A nanobody against a bacterial YCII-related domain-containing protein

Target sequence: MENRTKSKFLVIYQDLNYDIPFTPELSDELTKKHVEHCRDLDSRGILFLCGPVMGEEKGMFILSAESLEEAEDCVNRDPFIINKCYKSYVINEIEEANAGNNYLLEKYLSGE

Starting nanobody: QVQLQESGGGLVQPGGSLRLSCAASGRIPGPLSASWFRQAPGKEREFVAVAKVKTGETFYADSVQGRFTVSRDDAKNTVYLQMNSLKPEDTAVYYCAIRERYRGFSFLDYWGQGTQVTVSA

Here is the predicted structure of the unmutated complex.
Amino acid sequence: MENRTKSKFLVIYQDLNYDIPFTPELSDELTKKHVEHCRDLDSRGILFLCGPVMGEEKGMFILSAESLEEAEDCVNRDPFIINKCYKSYVINEIEEANAGNNYLLEKYLSGE
Amino acid sequence: QVQLQESGGGLVQPGGSLRLSCAASGRIPGPLSASWFRQAPGKEREFVAVAKVKTGETFYADSVQGRFTVSRDDAKNTVYLQMNSLKPEDTAVYYCAIRERYRGFSFLDYWGQGTQVTVSA
Repeated sequence: MENRTKSKFLVIYQDLNYDIPFTPELSDELTKKHVEHCRDLDSRGILFLCGPVMGEEKGMFILSAESLEEAEDCVNRDPFIINKCYKSYVINEIEEANAGNNYLLEKYLSGE
Repeated sequence: QVQLQESGGGLVQPGGSLRLSCAASGRIPGPLSASWFRQAPGKEREFVAVAKVKTGETFYADSVQGRFTVSRDDAKNTVYLQMNSLKPEDTAVYYCAIRERYRGFSFLDYWGQGTQVTVSA
């Protein structure tokens, strides 16, 4: 099981910058640029899943990257980050659990 | 169309207090935060305080920390700003804003028309 060169990274955008008002024009421009950013990451096999955190002023991304540094580089190119809409983000490595690995049971059973 | 209306502004001496109110005339579906901003003559509008709708967390600009308190009354659909220990530099038009989720990852702000606060001897 040594052929995997990528890890999953959970990214949370937080601490929204209240000095930036969101007009319809700014919001439409950021949305267009952000979609282009997401499409680029997806075409490079980096974007696993993303979505706004409902009910909060946060964004969530799961990136498949070879290192934390690569994940951070991707985040730092996000239009919402470039424009300082968020004052901070958090990145944590996660281990993917899905039906293919029986939510990690198969990994732990096979590794024993 | 939602309209926000501030009230409670006025003239007050340094060290005094005022309580601002902001009422929405319609429903804003799924508000994320309610905020206060202010704009002094010749200056850009600046952030004052925010209350997060889901968590109830509050955050303040450094210049008002410890003197101002933001709160919400969901039953009245109203946002308040209690301003204590007022200083001449607090003189400004105060605006309330409510933020909602807009077009996925972005946001949209609804603004009030403002209320004047003047702090002078």

Residues are numbered sequentially along each chain, without an antibody scheme. The site on the target comprised a loop from Leu16 to Thr23, a helix bearing Ser27, Asp28, Thr31 and His34, a stretch from Pro52 to Lys58 containing the acidic Glu56 and Glu57, and the rings of Phe80 and Tyr86. The nanobody covered most of it with CDR3, while CDR1 and CDR2 met the acidic stretch and framework phenylalanines lay against target Tyr18.

All complexes were modeled and all outcomes predicted; nothing was measured. Each step altered the parent, the best design so far, and its changes were carried forward only if they improved on it.

Step 1 changed serine 33 to glycine and serine 106 to arginine. Ser33 had hydrogen-bonded to target Glu57, and Ser106 to target Ser27 while touching Phe80. According to the model, the pair likely diminished binding greatly. Arg106 formed a salt bridge with target Asp28, but binder Arg103 lost its own, and Gly33 could not replace the serine's bond. The new bridge may have merely displaced the old.

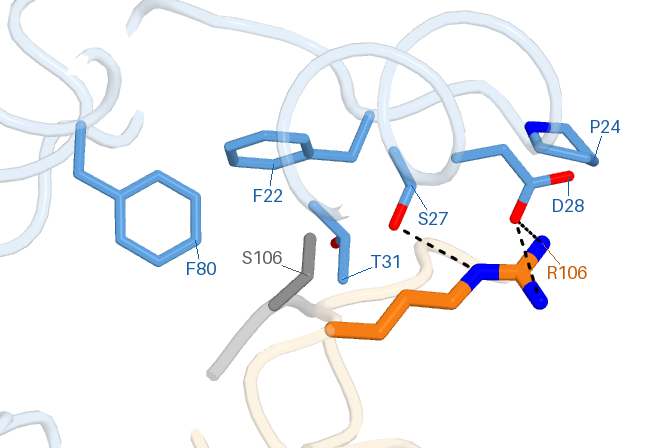
Serine 106 (gray, old) to arginine (orange, new), with target Ser27, Asp28 and Phe80 (blue). Throughout, dashed lines are the polar contacts of just the one model drawn; a bond that most other predictions lack is treated as absent in the text.

Step 2 changed arginine 99 to threonine, tyrosine 102 to arginine and phenylalanine 107 to leucine. Arg99 and Phe107 had both rested on target Leu16 and Phe22, and Tyr102 on target Ser27. The variant was predicted to be far looser than the parent. It could not be placed reliably on the target, so contacts offered no explanation.

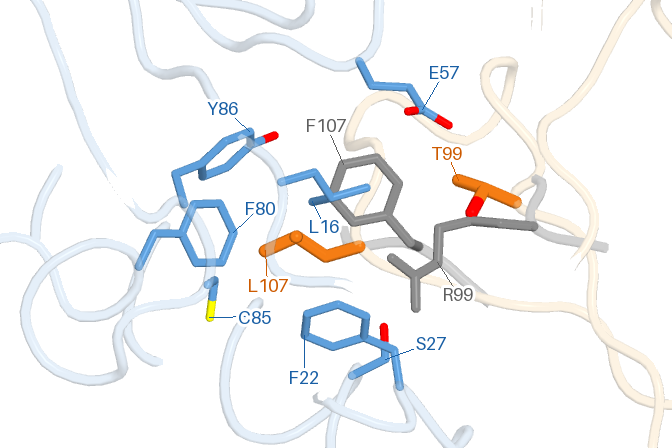
Phenylalanine 107 to leucine and arginine 99 to threonine, with target Leu16, Phe22 and Tyr86.

Step 3 changed lysine 54 to serine, arginine 103 to glutamate and phenylalanine 107 to leucine. Lys54 had paired with target Glu56 and Arg103 with target Asp28, while Phe107 had reached target Glu57 and Tyr86. The modeled complex formed much less readily. Both salt bridges vanished, and Leu107 kept target Leu16 and Phe22 but fell short of Glu57 and Tyr86. Less positive charge and a smaller side chain plausibly both contributed.

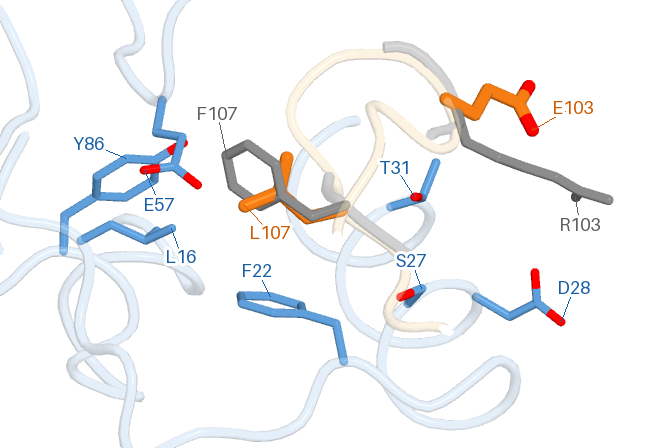
Phenylalanine 107 to leucine and arginine 103 to glutamate, with target Phe22, Asp28 and Tyr86.

Step 4 changed phenylalanine 105 to methionine, serine 106 to aspartate and leucine 108 to arginine. Phe105 had filled a pocket lined by target His34, Pro52, Phe61 and Phe80, Ser106 had bonded to target Ser27, and Leu108 had covered target Thr23 and Pro24. The predicted effect was a large reduction in binding. Met105 lost target Phe80, Asp106 bonded to target Thr31 instead, and Arg108 only grazed the surface, suggesting poorer nonpolar packing.

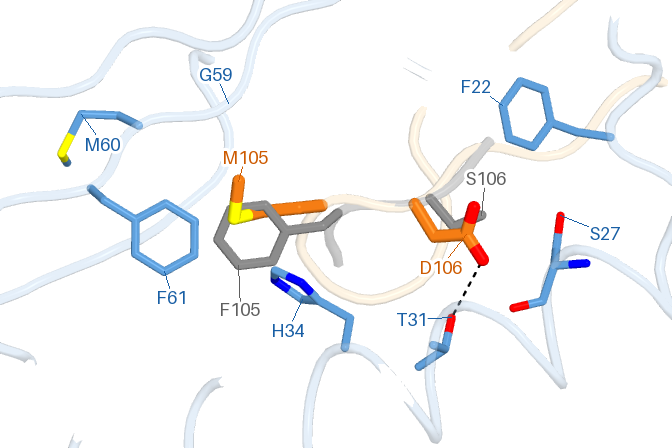
Phenylalanine 105 to methionine and serine 106 to aspartate, with target Thr31, His34 and Phe61.

Step 5 changed valine 50, which touched target Tyr18, to phenylalanine, and serine 106, the partner of target Ser27, to tyrosine. The model indicated greatly diminished binding. Phe50 still met target Tyr18, while Tyr106 left target Ser27 for Thr31 and His34, and CDR1 lost contacts with the acidic stretch. The added bulk may have shifted the nanobody.

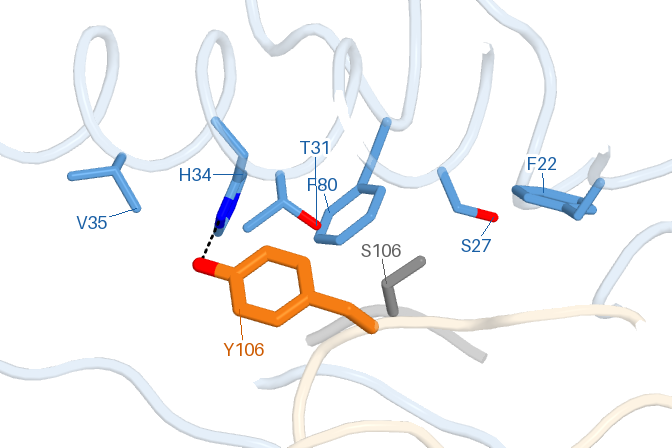
Serine 106 to tyrosine, with target Ser27, Thr31, His34 and Phe80.

Step 6 changed tyrosine 102 to lysine and serine 106 to aspartate. Both had lain against target Ser27. This variant was flagged as probably much looser in the model. Neither new residue found a firm partner, and binder Arg99 lost its hold on target Leu16 and Ile20, which suggested that CDR3 had been displaced.

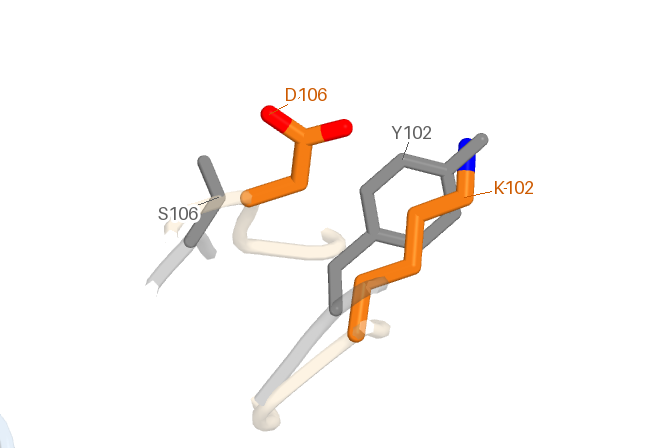
Serine 106 to aspartate and tyrosine 102 to lysine, with the old binder overlaid on the new pose and no target residue near enough to draw.

Step 7 changed leucine 32 to methionine, serine 33 to alanine and serine 106 to glycine. Leu32 had spanned target Gly55 to Glu57, and the serines had bonded to target Glu57 and Ser27. Upon these changes, the modeled complex formed less readily. Met32 kept most of the packing, but both serine bonds disappeared, a loss that new CDR3 bonds to target Tyr86 apparently did not repay.

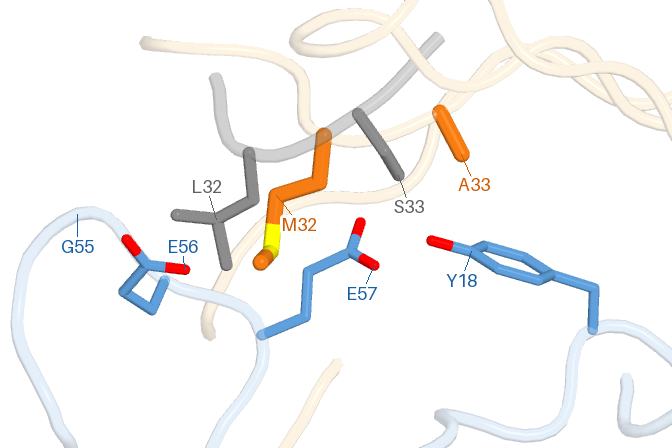
Leucine 32 to methionine and serine 33 to alanine, with target Gly55, Glu56 and Glu57.

Step 8 changed arginine 103, paired with target Asp28, to lysine, and phenylalanine 107, seated among target Leu16, Phe22 and Tyr86, to tryptophan. The computed effect was to reduce binding. Lys103 kept the salt bridge and Trp107 added a hydrogen bond to target Tyr86, though binder Lys54 lost packing against target Glu56. The contacts did not clearly explain the decline.

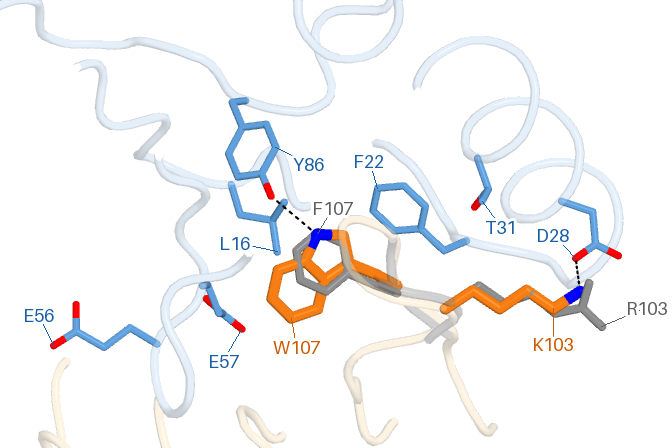
Phenylalanine 107 to tryptophan and arginine 103 to lysine, with target Phe22, Asp28 and Tyr86.

Step 9 changed lysine 54 to threonine and tyrosine 102 to glycine. The lysine had paired with target Glu56, and the tyrosine had leaned on target Ser27. By the model's account, binding likely diminished. Thr54 bonded to the backbone of target Gly55, and Gly102 scarcely reached the helix. A neutral bond was perhaps poor compensation for the lost charge pair and ring.

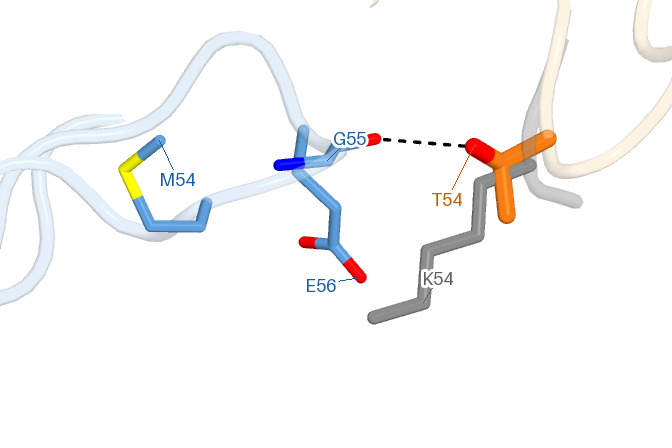
Lysine 54 to threonine, with target Met54, Gly55 and Glu56.

Step 10 revisited those partners of target Glu56 and Ser27, changing lysine 54 to asparagine and tyrosine 102 to serine. The prediction was a probably looser complex. Asn54 bonded to the backbone of target Gly55 and Ser102 to target Ser27, again suggesting that small polar groups could not replace the salt bridge, the ring, or both.

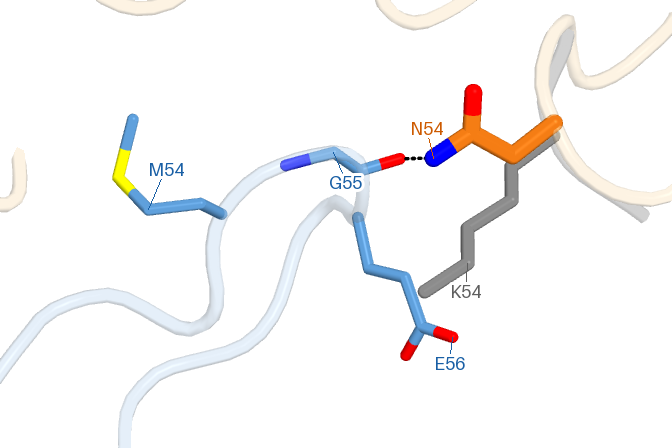
Lysine 54 to asparagine, with target Met54, Gly55 and Glu56.

Step 11 changed leucine 32 to valine and arginine 99 to phenylalanine. Leu32 had lined the acidic stretch, while Arg99 had lain along target Leu16, Tyr18 and Phe22 and bonded to the Ile20 backbone. The modeled complex formed far less readily. As in step 2, no dependable arrangement emerged, hinting that Arg99 helped seat the nanobody, although it was never changed alone.

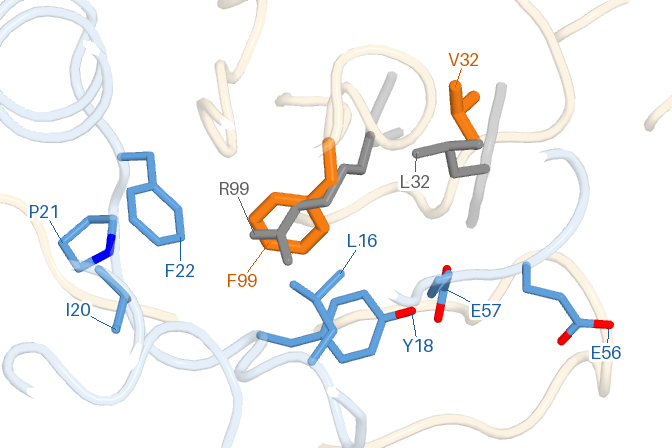
Arginine 99 to phenylalanine and leucine 32 to valine, with target Tyr18, Ile20, Phe22 and Glu57.

Step 12 changed leucine 32 to phenylalanine, serine 33 to histidine and leucine 108 to valine. The first two had met the acidic stretch, and Leu108 target Thr23 and Pro24. The variant sharply reduced predicted binding. His33 still bonded to target Glu57, but Phe32 had no lasting contact, Val108 retained only target Pro24, and binder Lys54 lost its salt bridge. Larger CDR1 residues may have disturbed that edge of the interface.

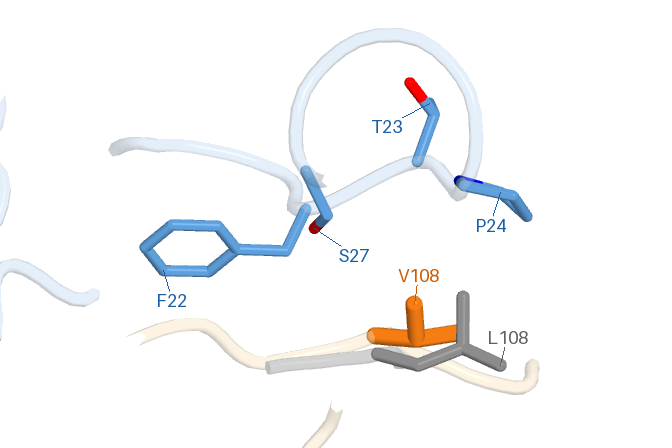
Leucine 108 to valine, with target Thr23 and Pro24.

Step 13 changed serine 33, bonded to target Glu57, to proline, and phenylalanine 107, against target Leu16 and Phe22, to tryptophan. The model suggested diminished binding. Trp107 again bonded to target Tyr86, but neither Pro33 nor its neighbor Leu32 held the target, so the release of CDR1 probably contributed.

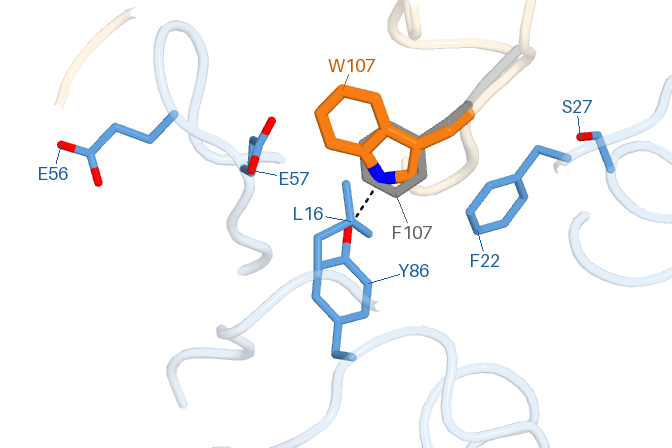
Phenylalanine 107 to tryptophan, with target Leu16, Phe22 and Tyr86.

Step 14 changed serine 33 to histidine, phenylalanine 107 to tryptophan and leucine 108 to arginine. Their target partners had included Glu57, Phe22 and Thr23, respectively. The variant was computed to be much looser than the parent. His33 bonded to target Glu57 and Trp107 to target Tyr86, but Arg108 touched only target Pro24 and binder Leu32 came away. Lost packing seemed to outweigh the polar contacts.

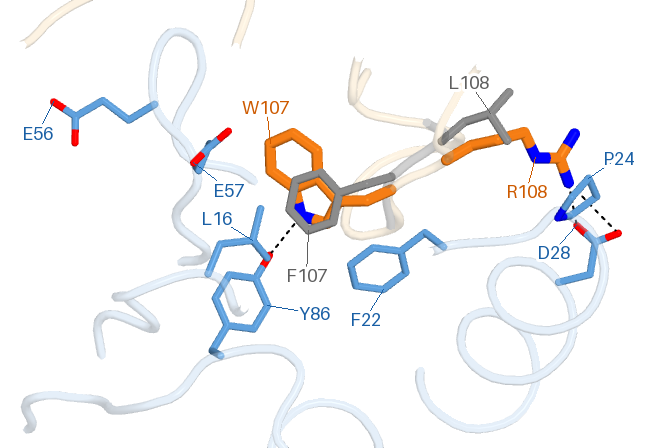
Phenylalanine 107 to tryptophan and leucine 108 to arginine, with target Phe22, Pro24 and Tyr86.

Step 15 changed glycine 30 to asparagine, arginine 103 to tyrosine and leucine 108 to isoleucine. Gly30 had made no stable contact, Arg103 had paired with target Asp28, and Leu108 had covered target Thr23 and Pro24. The modeled complex formed more readily, and this variant became the parent. Tyr103 hydrogen-bonded to target Asp28 and rested on Thr31, Ile108 preserved the leucine's contacts, and Asn30 remained free. The salt bridge thus appeared dispensable, though no single change could be credited.

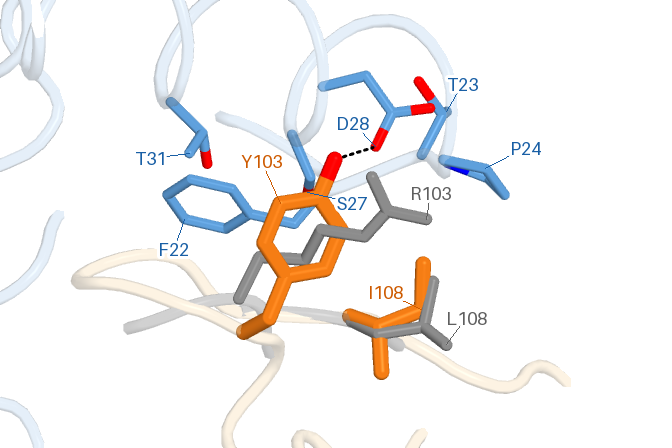
Leucine 108 to isoleucine and arginine 103 to tyrosine, with target Thr23, Pro24, Asp28 and Thr31.

Step 16 changed tyrosine 103, against target Asp28 and Thr31, to asparagine, and phenylalanine 105, in the pocket by target His34, to tyrosine. The predicted effect was to improve binding, and both changes were kept. Asn103 maintained the bond to target Asp28, while Tyr105 retained target His34, Pro52 and Phe80 but lost the rest of the pocket. Binder Arg101 regained a bond to the backbone of target Lys58, lost in the previous step; otherwise the contacts did little to explain the gain.

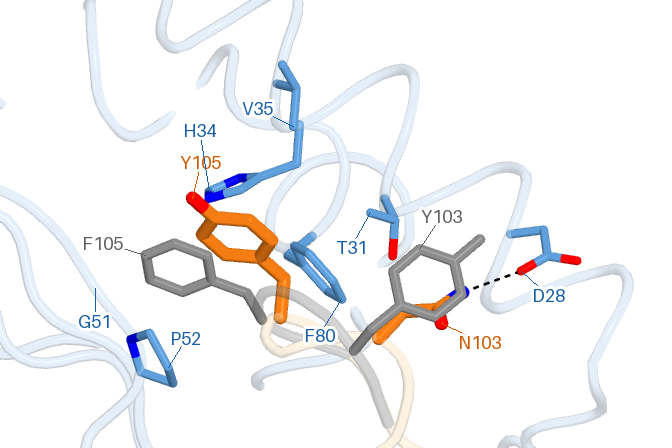
Phenylalanine 105 to tyrosine and tyrosine 103 to asparagine, with target Asp28, His34, Pro52 and Phe80.

Step 17 changed lysine 54, paired with target Glu56, to glycine, and tyrosine 105, against target His34, Pro52 and Phe80, back to phenylalanine. From the model, binding likely diminished. Phe105 recovered the wider pocket, but Gly54 only brushed target Gly55. The missing salt bridge was a plausible cause, consistent with the other Lys54 replacements, although the reversion may also have mattered.

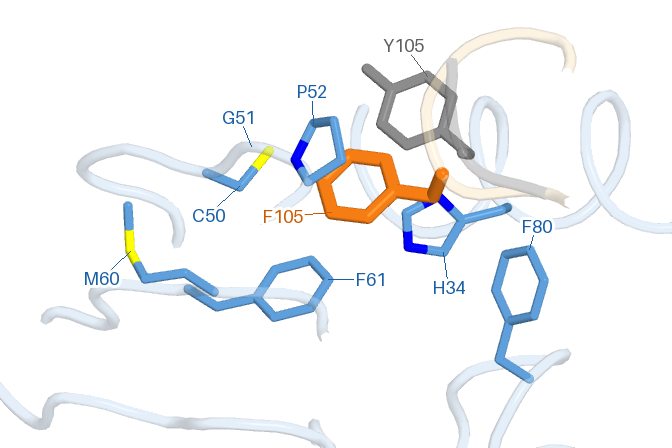
Tyrosine 105 to phenylalanine, with target His34, Pro52, Phe61 and Phe80.

The best design was that of step 16, carrying Asn30, Asn103, Tyr105 and Ile108. It was predicted to bind better than the starting nanobody, through a confidently modeled interface.

Final nanobody: QVQLQESGGGLVQPGGSLRLSCAASGRIPNPLSASWFRQAPGKEREFVAVAKVKTGETFYADSVQGRFTVSRDDAKNTVYLQMNSLKPEDTAVYYCAIRERYNGYSFIDYWGQGTQVTVSA

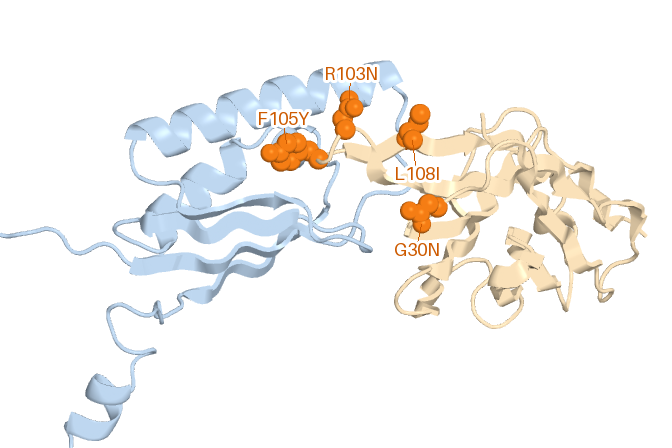
The whole final complex, with the target pale blue, the binder pale orange and side chains differing from the start as orange spheres.

Because changes always came in groups, preferences at single positions remained inferences. The predictions favored a CDR3 with arginine at 99 and phenylalanine at 107 against target Leu16 and Phe22, a small hydroxyl at 106 for target Ser27, and an aromatic ring at 105 beside target His34. They accommodated a neutral hydrogen-bonding residue at 103 for target Asp28, and leucine or isoleucine at 108 over target Pro24. Binder Arg101 and Asp109, never varied, held the target backbone. At the acidic stretch, the predictions favored binder Leu32, Ser33 and a positive charge at 54. They disfavored designs that replaced Arg99 or Lys54, resized Phe107, altered Ser106, put arginine at 108 or pulled CDR1 from the target, even when new hydrogen bonds appeared in exchange.